# Learning an Interface One Replacement at a Time

The target is gamma-glutamylcyclotransferase from Sphingomonadales.

Target sequence: MTDTLLFACGTLTLEKVHVALFGRVLDYEEDALPGYTARTVLLEDQEILSTTGSATHLSMVPSDAPGAAVQGRVMHLTEAELTRMDPHQSEHHRRTRVTLASGREAWAYLGG

Starting design, an antibody Fv with VH and VL each numbered sequentially from its own first residue: VH: QVQLQQSGAELVRPGTSVKMSCKAAGYVSIEGIMGWIKQRPGHGLEWIGDIILDFGVINYNEKFKVKATLTADTSSVTAYMQLSSLTSEDSAIYYCTRLELDDKYYWGQGTLVTVSA VL: DIVMTQSPSSLAMSVGQKVTLSCKSSQSLVSSVSQLNFLAWYQQKPGQSPKMLVYFASNRVSGVPDRFIGSGSGTDFTLTISSVQAEDLADYFCQQWISVPITFGAGTKLELK

Here is the predicted structure of the unmutated complex.
């Protein structure tokens, strides 16, 4: 099996979440995603925005600020584990290939 | 800051179903885990299951997989639990929980379910 | 399923005394990755929801008094209350979260004399 790398800065960094999602704690290391910043973004659906607006999500968004980077964790998982997540993520995040501060290439779920 | 608001107590008859809700109010995000725990005198605390809102993934305790159905509305950050085919064994307080990214762990006030003939 | 066994089932103590509560698991609670022990302690006062006191066996939740001391590893865990206060009257539960299903101990009831 090929080791697949997934970078995250939110819920996926928690070992409790690893157990809930995958039945095991994933191997992981600290790393960073340059050129991005993490921020809380309103959950927006253009058809729904007029009614309730308190729901939010954490998103990694591009930043031109010098030295901008998101601190997070790179997790080691199987391709099957990662693929299984895609149907659950497509509403708010897209799986995108990124280059981490360590020089490693990884997947990340980015807004948009 | 986060408050979990659970629906009110239920007095129901055996063989029926009940659906309860838990709304996360305040500054909340979909990056949390919302779960359900049963408490009966003499049986302690039993984990029923949880839903990972960001991913829409639901995990059940096998003991409750037929009894309980978990759902959620992510836009309103509300979790639901339906209990089916109620018996006296289902009489309990049901707590909603929410784990935040910073490890803050919140409990709702509980929903008392009383199953009585 | 991981069985969590607590002892004693109840205990009566005077204010100022040291209390030691035991929790044992049927399987190791150590993550082979982080080496953390996936064990939490909860306090539940009459008529209230449970409140987490300690996570990862020994980390106190912010705002929990320093008299609450979690220790142990593997399968044997202890919650110590170094000098019991009147407000510590409660039930105390341990919980493992290393594997599904998540399970709790039956609890220890702490009463004050």
């Amino acid at each position: 099996m090929t080791d697949t790398l997934l970078f995250a800065c939110g819920t996926l960094t928690l070992e409790k979440v690893h157990v809930a999602l995958f039945g095991r704690v994933l191997d992981y290391e600290e790393d960073a995603l340059p050129g991005y910043t993490a921020r809380t973004v309103l959950l927006e659906d253009q058809e729904i925005l007029s009614t309730t607006g308190s729901a939010t999500h954490l998103s990694m968004v591009p930043s031109d600020a010098p030295g901008a980077a998101v601190q997070g964790r790179v997790m080691h998982l199987t391709e099957a584990e990662l693929t299984r997540m895609d149907p659950h993520q497509s509403e708010h995040h897209r799986r995108t290939r990124v280059t981490l501060a360590s020089g490693r290439e990884a997947w990340a779920y980015l807004g948009g | 800051q986060v408050q979990l608001q659970q629906s009110g107590a239920e007095l129901v008859r055996p063989g029926t179903s009940v659906k309860m809700s838990c709304k996360a109010a305040g500054y909340v995000s979909i990056e949390g885990i919302m779960g359900w725990i049963k408490q009966r005198p003499g049986h302690g605390l039993e984990w029923i299951g949880d839903i990972i809102l960001d991913f829409g993934v639901i995990n059940y305790n096998e003991k409750f997989k037929v009894k309980a159905t978990l759902t959620a509305d992510t836009s309103s950050v509300t979790a639901y639990m339906q209990l089916s085919s109620l018996t006296s064994e289902d009489s309990a307080i049901y707590y909603c929980t929410r784990l935040e990214l910073d490890d803050k762990y919140y409990w709702g006030q509980g929903t008392l379910v009383t199953v009585s003939a | 399923d991981i069985v969590m066994t607590q002892s004693p089932s109840s205990l009566a103590m005077s204010v100022g005394q040291k209390v030691t509560l035991s929790c044992k698991s049927s399987q190791s609670l150590v993550s082979s990755v982080s080496q953390l022990n996936f064990l939490a302690w909860y306090q539940q006062k009459p008529g209230q929801s449970p409140k987490m006191l300690v996570y990862f066996a020994s980390n106190r939740v912010s705002g929990v008094p320093d008299r609450f001391i979690g220790s142990g590893s593997g399968t044997d865990f202890t919650l110590t209350i170094s000098s019991v206060q009147a407000e510590d009257l409660a039930d105390y539960f341990c919980q493992q979260w290393i594997s599904v299903p998540i399970t709790f101990g039956a609890g220890t009831k702490l009463e004050l004399k």

No one has measured any of this binding: the structures and the outcomes below are all computed predictions.

## Trial 1: VH aspartate in place of Glu100, VL isoleucine in place of Phe38

The starting design is the first incumbent, the design each variant must beat. I'd call aspartate in place of VH Glu100, together with isoleucine in place of VL Phe38, neutral for predicted binding, so the incumbent stays. VH Glu100, in CDR-H3, only grazes the target's Leu14, and Asp100 does the same. VL Phe38, in CDR-L1, rests against the target's Glu15; Ile38 keeps just a light touch there. Meanwhile VH Glu31 gains hydrogen bonds to the target's Thr11, and VH Tyr105 gains one to its Lys16. These polar gains may offset the thinner contact at Glu15.

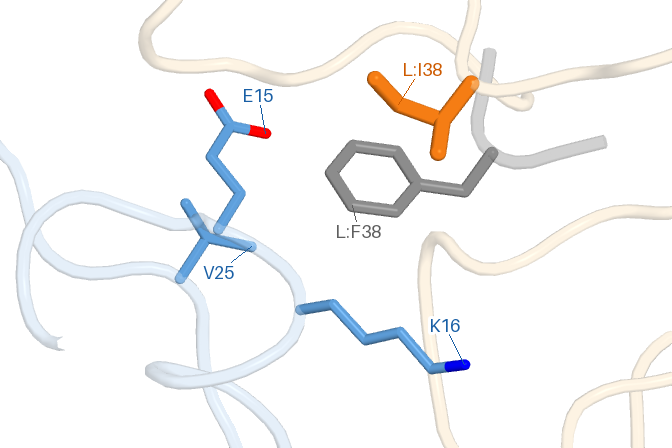
Isoleucine in place of VL Phe38, near the target's Glu15, Lys16 and Val25; the old side chain is gray, the new one orange and the target's residues blue. In every panel, a dashed line is a polar contact in that particular model; the discussion ignores those that don't recur across predictions.

## Trial 2: VH threonine in place of Ile30

It is threonine in place of VH Ile30 whose predicted consequences are reported here: binding holds at about the same level, and the incumbent stays. Ile30, in CDR-H1, shares a backbone-to-backbone hydrogen bond with the target's Thr56 and lies against its His57. Thr30 keeps the backbone pairing and adds a side-chain hydrogen bond to the backbone of Thr56, but gives up His57. Nearby, VH Glu31 loses its contact with His57 and its hydrogen bond to the backbone of Leu58. The small polar side chain probably trades greasy contact for hydrogen bonding at little net cost.

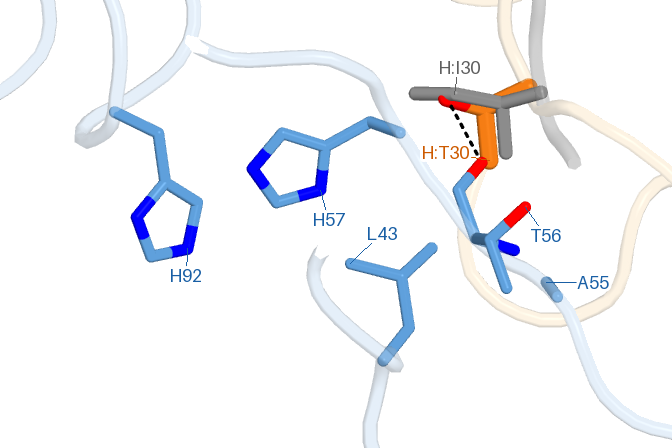
Threonine in place of VH Ile30, with the target's Leu43, Ala55, Thr56, His57 and His92.

## Trial 3: VH serine in place of Phe55, VL methionine in place of Ser31

Regarding the target, the variant with serine in place of VH Phe55 and methionine in place of VL Ser31 is predicted to be a far worse binder than the incumbent, which stays. Phe55, in CDR-H2, lies against the target's Leu12, Leu21, Met85 and Gln89, and its backbone hydrogen-bonds to His88. VL Ser31, in CDR-L1, only brushes Glu15 and Val25. The model cannot place this variant reliably on the target, so there are no new contacts to read. Losing the large aromatic ring may contribute, but with two replacements made together, neither can be blamed alone.

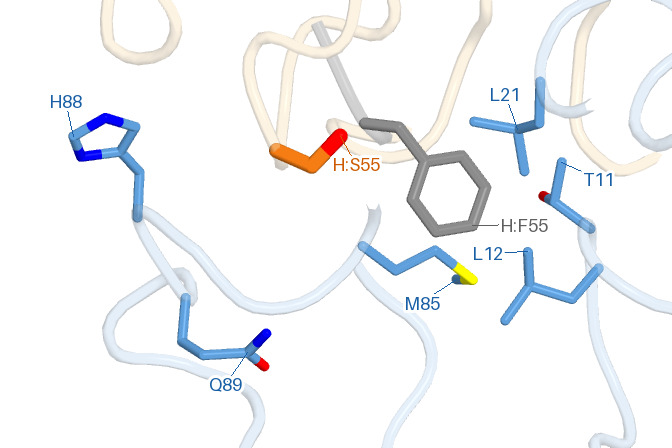
Serine in place of VH Phe55, with the target's Thr11, Leu12, Leu21, Met85, His88 and Gln89.

## Trial 4: VL lysine in place of Leu36, VL valine in place of Ile98

Versus the incumbent, lysine in place of VL Leu36 with valine in place of VL Ile98 is predicted to bind about equally well; neither is carried forward. Position 36, in CDR-L1, has no lasting contact with the target before or after. Position 98, in CDR-L3, lightly touches the target's Val19 in both versions. VH Tyr27 gains contact with the target's Ser54, while VH Glu31 swaps its contact with His57 for a hydrogen bond to the backbone of Thr11. The likeliest reading is that both replacements fall where little depends on the side chain.

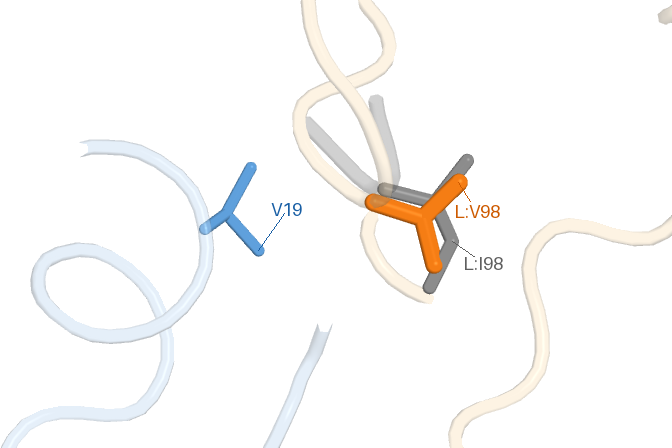
Valine in place of VL Ile98, beside the target's Val19.

## Trial 5: VH aspartate in place of Leu99, VH glutamine in place of Leu101

Upon replacement of VH Leu99 by aspartate and VH Leu101 by glutamine, the complex is predicted to form about as readily as before, and the incumbent stays. Both positions are in CDR-H3. Leu99 lies along the target's Lys16; Asp99 stays there and adds a salt bridge, as opposite charges allow. Leu101 touches the target's Gly10 and Thr11, whereas Gln101 makes only slight contact with Leu14 and Lys16. The new charge pairing may make up for the weaker contact at 101.

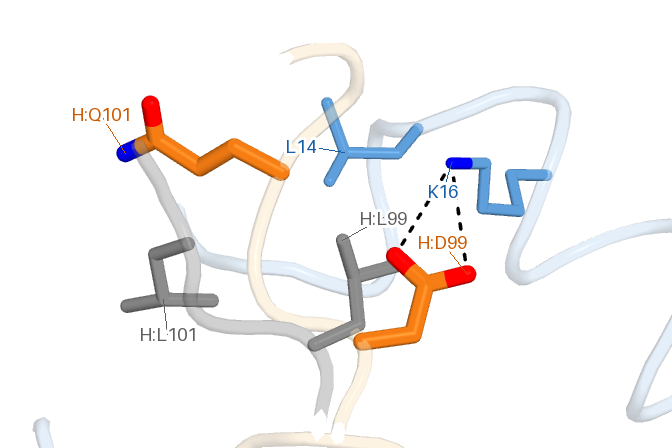
Aspartate in place of VH Leu99 and glutamine in place of VH Leu101, near the target's Leu14 and Lys16, with the old binder laid onto the new pose.

## Trial 6: VH valine in place of Leu101

Should valine replace VH Leu101, recognition of the target is predicted to continue much as it was; the incumbent stays. Val101 still touches the target's Thr11 but no longer reaches Gly10, and VH Phe55 loses its contact with Gln89. Valine is smaller but still hydrophobic, which may be enough at this spot.

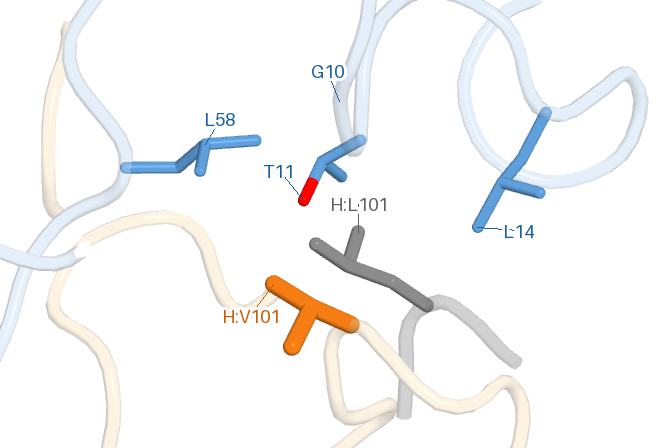
Valine in place of VH Leu101, with the target's Gly10, Thr11, Leu14 and Leu58.

## Trial 7: VH tyrosine in place of Phe55, VH lysine in place of Leu101

I'd call tyrosine in place of VH Phe55, paired with lysine in place of VH Leu101, about neutral for predicted binding, and the incumbent stays. Tyr55 keeps the target's Met85 and Gln89 and adds Tyr109, but leaves Leu12 and Leu21 and loses the backbone hydrogen bond to His88. Lys101 keeps Thr11 and exchanges Gly10 for Leu14. Tyrosine preserves an aromatic ring at 55, which may explain why the altered contacts are tolerated.

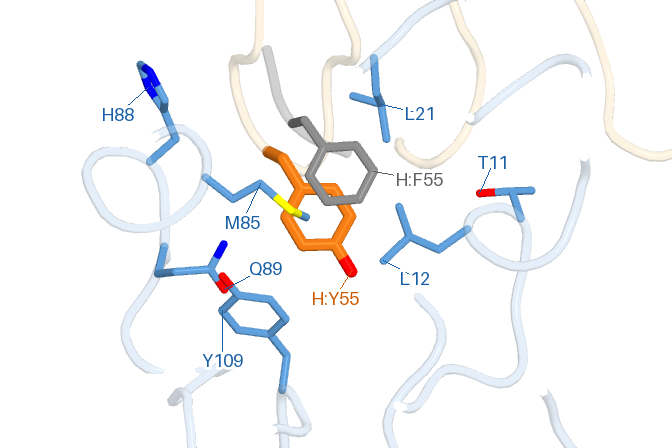
Tyrosine in place of VH Phe55, with the target's Thr11, Leu12, Leu21, Met85, His88, Gln89 and Tyr109.

## Trial 8: VH histidine in place of Ile52, VH serine in place of Phe55

It is histidine in place of VH Ile52, with serine in place of VH Phe55, whose predicted consequences are reported here: binding holds roughly level, and the incumbent stays. His52, in CDR-H2, keeps Ile52's contact with the target's Leu21. Ser55 retains only Met85 and the backbone hydrogen bond to His88. Elsewhere, VH Asn59 gains a hydrogen bond to the backbone of Leu21, and the backbone of VH Asp103 gains one to Lys16. Such gains may compensate for the lost ring. Serine at 55 is therefore not ruinous in every setting, which leaves Trial 3 harder to interpret.

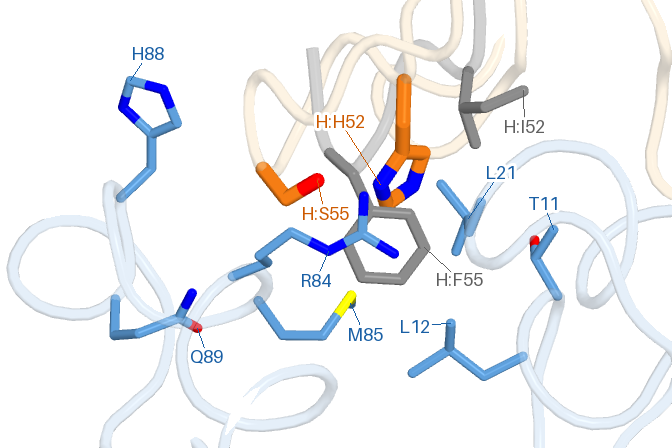
Serine in place of VH Phe55 and histidine in place of VH Ile52, with the target's Thr11, Leu12, Leu21, Arg84, Met85, His88 and Gln89.

## Trial 9: VH glutamine in place of Phe55, VL tyrosine in place of Ser34

Regarding the target, the variant with glutamine in place of VH Phe55 and tyrosine in place of VL Ser34 is predicted to be a far worse binder than the incumbent, which stays. Phe55 gives up its hydrophobic surroundings for a polar amide, and VL Ser34, in CDR-L1, had a hydrogen bond to the target's Glu15. Again no dependable placement emerges, so the new contacts are unknown. Glutamine may suit the greasy patch poorly, or the bulk of Tyr34 may intrude; the pair cannot be separated.

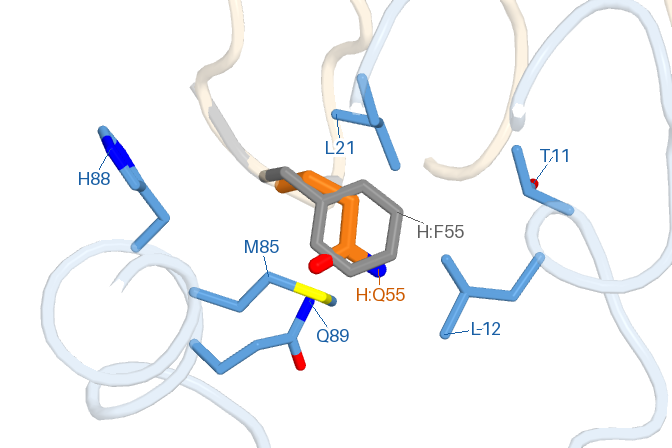
Glutamine in place of VH Phe55, laid onto the earlier design's pose, with the target's Thr11, Leu12, Leu21, Met85, His88 and Gln89.

## Trial 10: VL tyrosine in place of Phe38

Versus the incumbent, tyrosine in place of VL Phe38 is predicted to bind better, and it becomes the new incumbent. Tyr38 keeps the contact with the target's Glu15 and adds a hydrogen bond to it. VH Glu31 also gains hydrogen bonds to Thr11's side chain and backbone, though it loses its contact with His57. As this is the only replacement, the predicted gain belongs to it, probably because a hydroxyl lets the ring bond with a carboxylate.

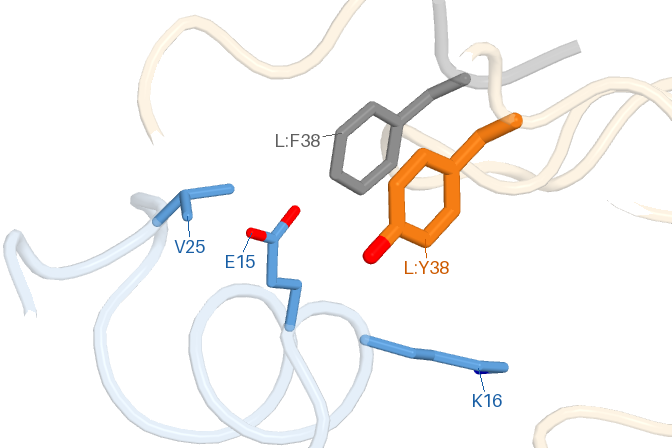
Tyrosine in place of VL Phe38, with the target's Glu15, Lys16 and Val25.

## Trial 11: VH leucine in place of Val28, VL threonine in place of Ser31

Upon replacement of VH Val28 by leucine and VL Ser31 by threonine, the complex is predicted to form about as readily, so the Tyr38 design remains the incumbent. Leu28, in CDR-H1, keeps the backbone pairing with the target's Thr56 and reaches Gly53 and Ser54. VL Ser31 has a hydrogen bond to Glu15 in this incumbent; Thr31 has no lasting contact. VH Asp50 also loses its salt bridge with Lys16. On these contacts one might expect a decline, and they do not explain why none is predicted.

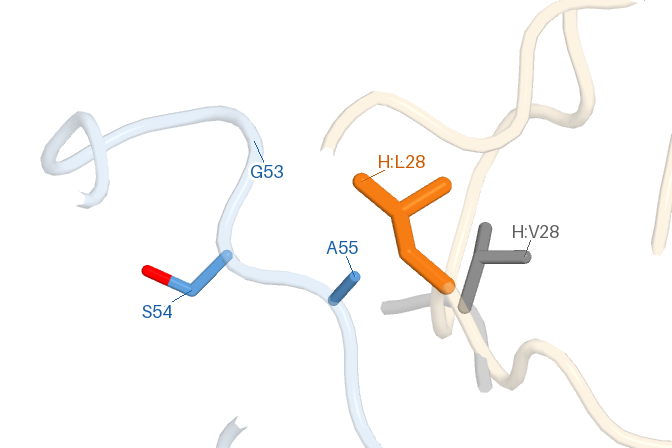
Leucine in place of VH Val28, with the target's Gly53, Ser54 and Ala55.

## Trial 12: VH leucine in place of Ile52, VH aspartate in place of Tyr105

Should leucine replace VH Ile52 and aspartate replace VH Tyr105, recognition of the target is predicted to deteriorate; the incumbent stays. Ile52 sits against the target's Val17, while Leu52 shifts to Leu21. Tyr105, in CDR-H3, lightly touches Lys16, and Asp105 has no lasting contact. VH Ile33 gains Ala20, but VH Glu31 loses its hydrogen bonds to Thr11. That polar loss may matter most, though the pair hides which replacement is responsible.

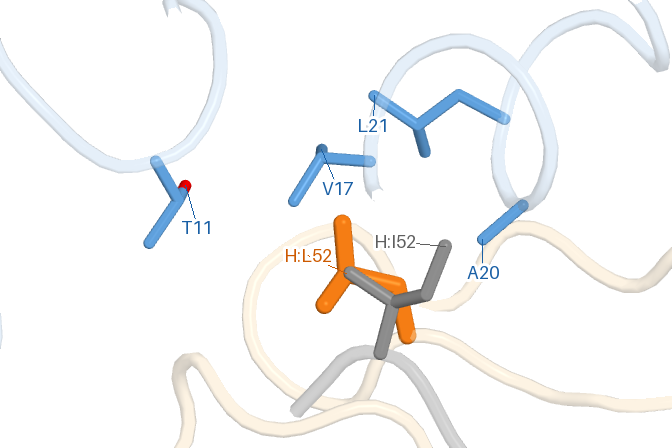
Leucine in place of VH Ile52, with the target's Thr11, Val17, Ala20 and Leu21.

## Trial 13: VH threonine in place of Ile30

I'd call threonine in place of VH Ile30, now tried beside VL Tyr38, a loser for predicted binding; the incumbent stays. Ile30 touches the target's Leu43 and His57 and pairs with the backbone of Thr56. Thr30 keeps all but His57. VH Glu31, however, loses its hydrogen bonds to the backbones of Thr11 and Leu58. Those losses may explain why a replacement that was neutral in the starting design costs something here.

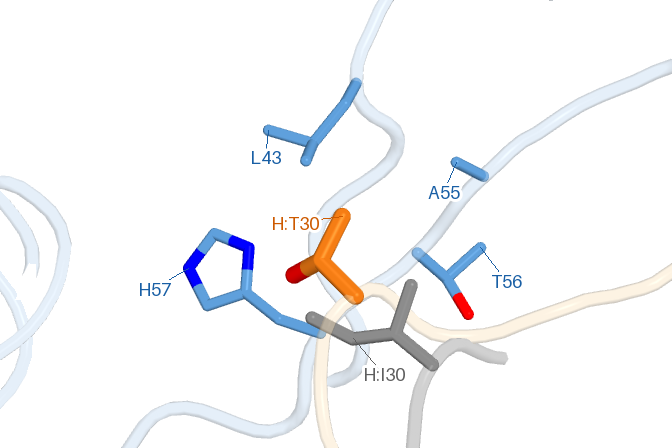
Threonine in place of VH Ile30, with the target's Leu43, Ala55, Thr56 and His57.

## Trial 14: VH isoleucine in place of Val28, VH glutamine in place of Leu99

It is isoleucine in place of VH Val28, with glutamine in place of VH Leu99, whose predicted consequences are reported here: binding improves, and both join VL Tyr38 in the new incumbent. Ile28 keeps the backbone pairing with the target's Thr56 and adds one with Ser54. Gln99 lightly touches Leu14 as well as Lys16. Against this, VH Ile33 loses Val17, and Phe55 loses its backbone hydrogen bond to His88. The extra backbone pairing may help, but credit cannot be divided between the two.

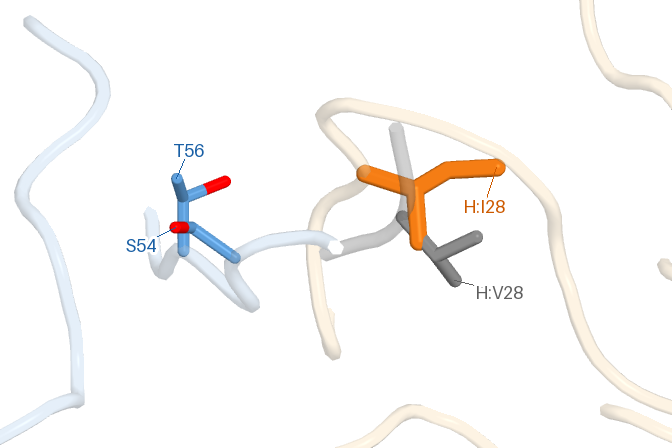
Isoleucine in place of VH Val28, with the target's Ser54 and Thr56.

## Trial 15: VH threonine in place of Ile30, VL aspartate in place of Ile102

Regarding the target, the variant with threonine in place of VH Ile30 and aspartate in place of VL Ile102 is predicted to be a better binder than the incumbent, and it takes over. Thr30 gives up Leu43 and His57 but adds a side-chain hydrogen bond to the backbone of Thr56. VL Ile102, in CDR-L3, merely grazes the target's Lys16, whereas Asp102 forms a salt bridge with it. Opposite charges offer a plausible reason for the gain, though Asp102 was never tested alone.

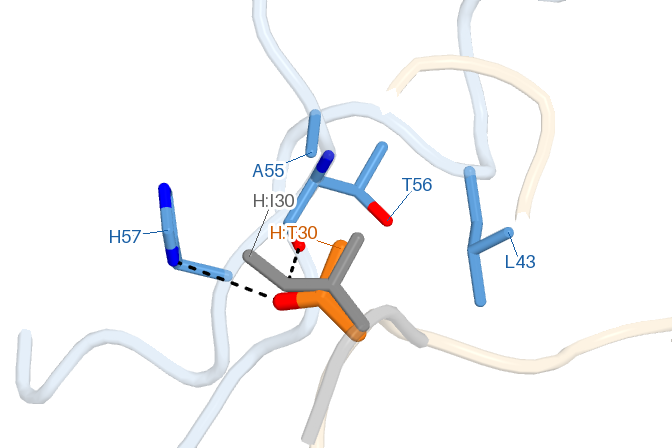
Threonine in place of VH Ile30, with the target's Leu43, Ala55, Thr56 and His57.

## The best design

The last incumbent is the overall best, predicted to bind far better than the starting design. It carries VH Ile28, Thr30 and Gln99, and VL Tyr38 and Asp102.

Final design: VH: QVQLQQSGAELVRPGTSVKMSCKAAGYISTEGIMGWIKQRPGHGLEWIGDIILDFGVINYNEKFKVKATLTADTSSVTAYMQLSSLTSEDSAIYYCTRQELDDKYYWGQGTLVTVSA VL: DIVMTQSPSSLAMSVGQKVTLSCKSSQSLVSSVSQLNYLAWYQQKPGQSPKMLVYFASNRVSGVPDRFIGSGSGTDFTLTISSVQAEDLADYFCQQWISVPDTFGAGTKLELK

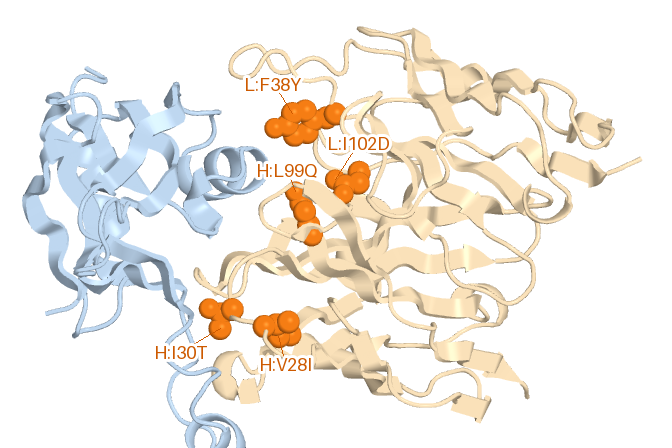
The whole final complex, target pale blue and binder pale orange, with the side chains that differ from the start shown as orange spheres.

## What this target wants from a binder

The predictions favor matching polar groups to the target's charged residues. Opposite Glu15, VL position 38 favors tyrosine, the clearest single lesson, with VL Ser31 and Ser34 adding hydrogen bonds. Opposite Lys16, an acid looks well suited at VL 102, alongside VH Asp50, though the evidence for Asp102 comes from a pair.

VH position 55 faces a hydrophobic patch including Leu12, Leu21 and Met85. A large aromatic is the safer choice: phenylalanine persists and tyrosine is tolerated. Glutamine is best avoided, and serine is risky, but every test there included a second replacement. VH 52 keeps isoleucine; histidine is tolerated in one pair, while leucine appears in a losing one.

In CDR-H1, VH positions 28 and 30 pair through their backbones with the target's Thr56. Isoleucine at 28 appears in a winning pair; threonine at 30 depends on its surroundings. VH Glu31 was never replaced, but its hydrogen bonds to Thr11 and Leu58 persist in the best design and seem worth protecting. VH 101 is forgiving, accepting valine alone and glutamine or lysine in pairs.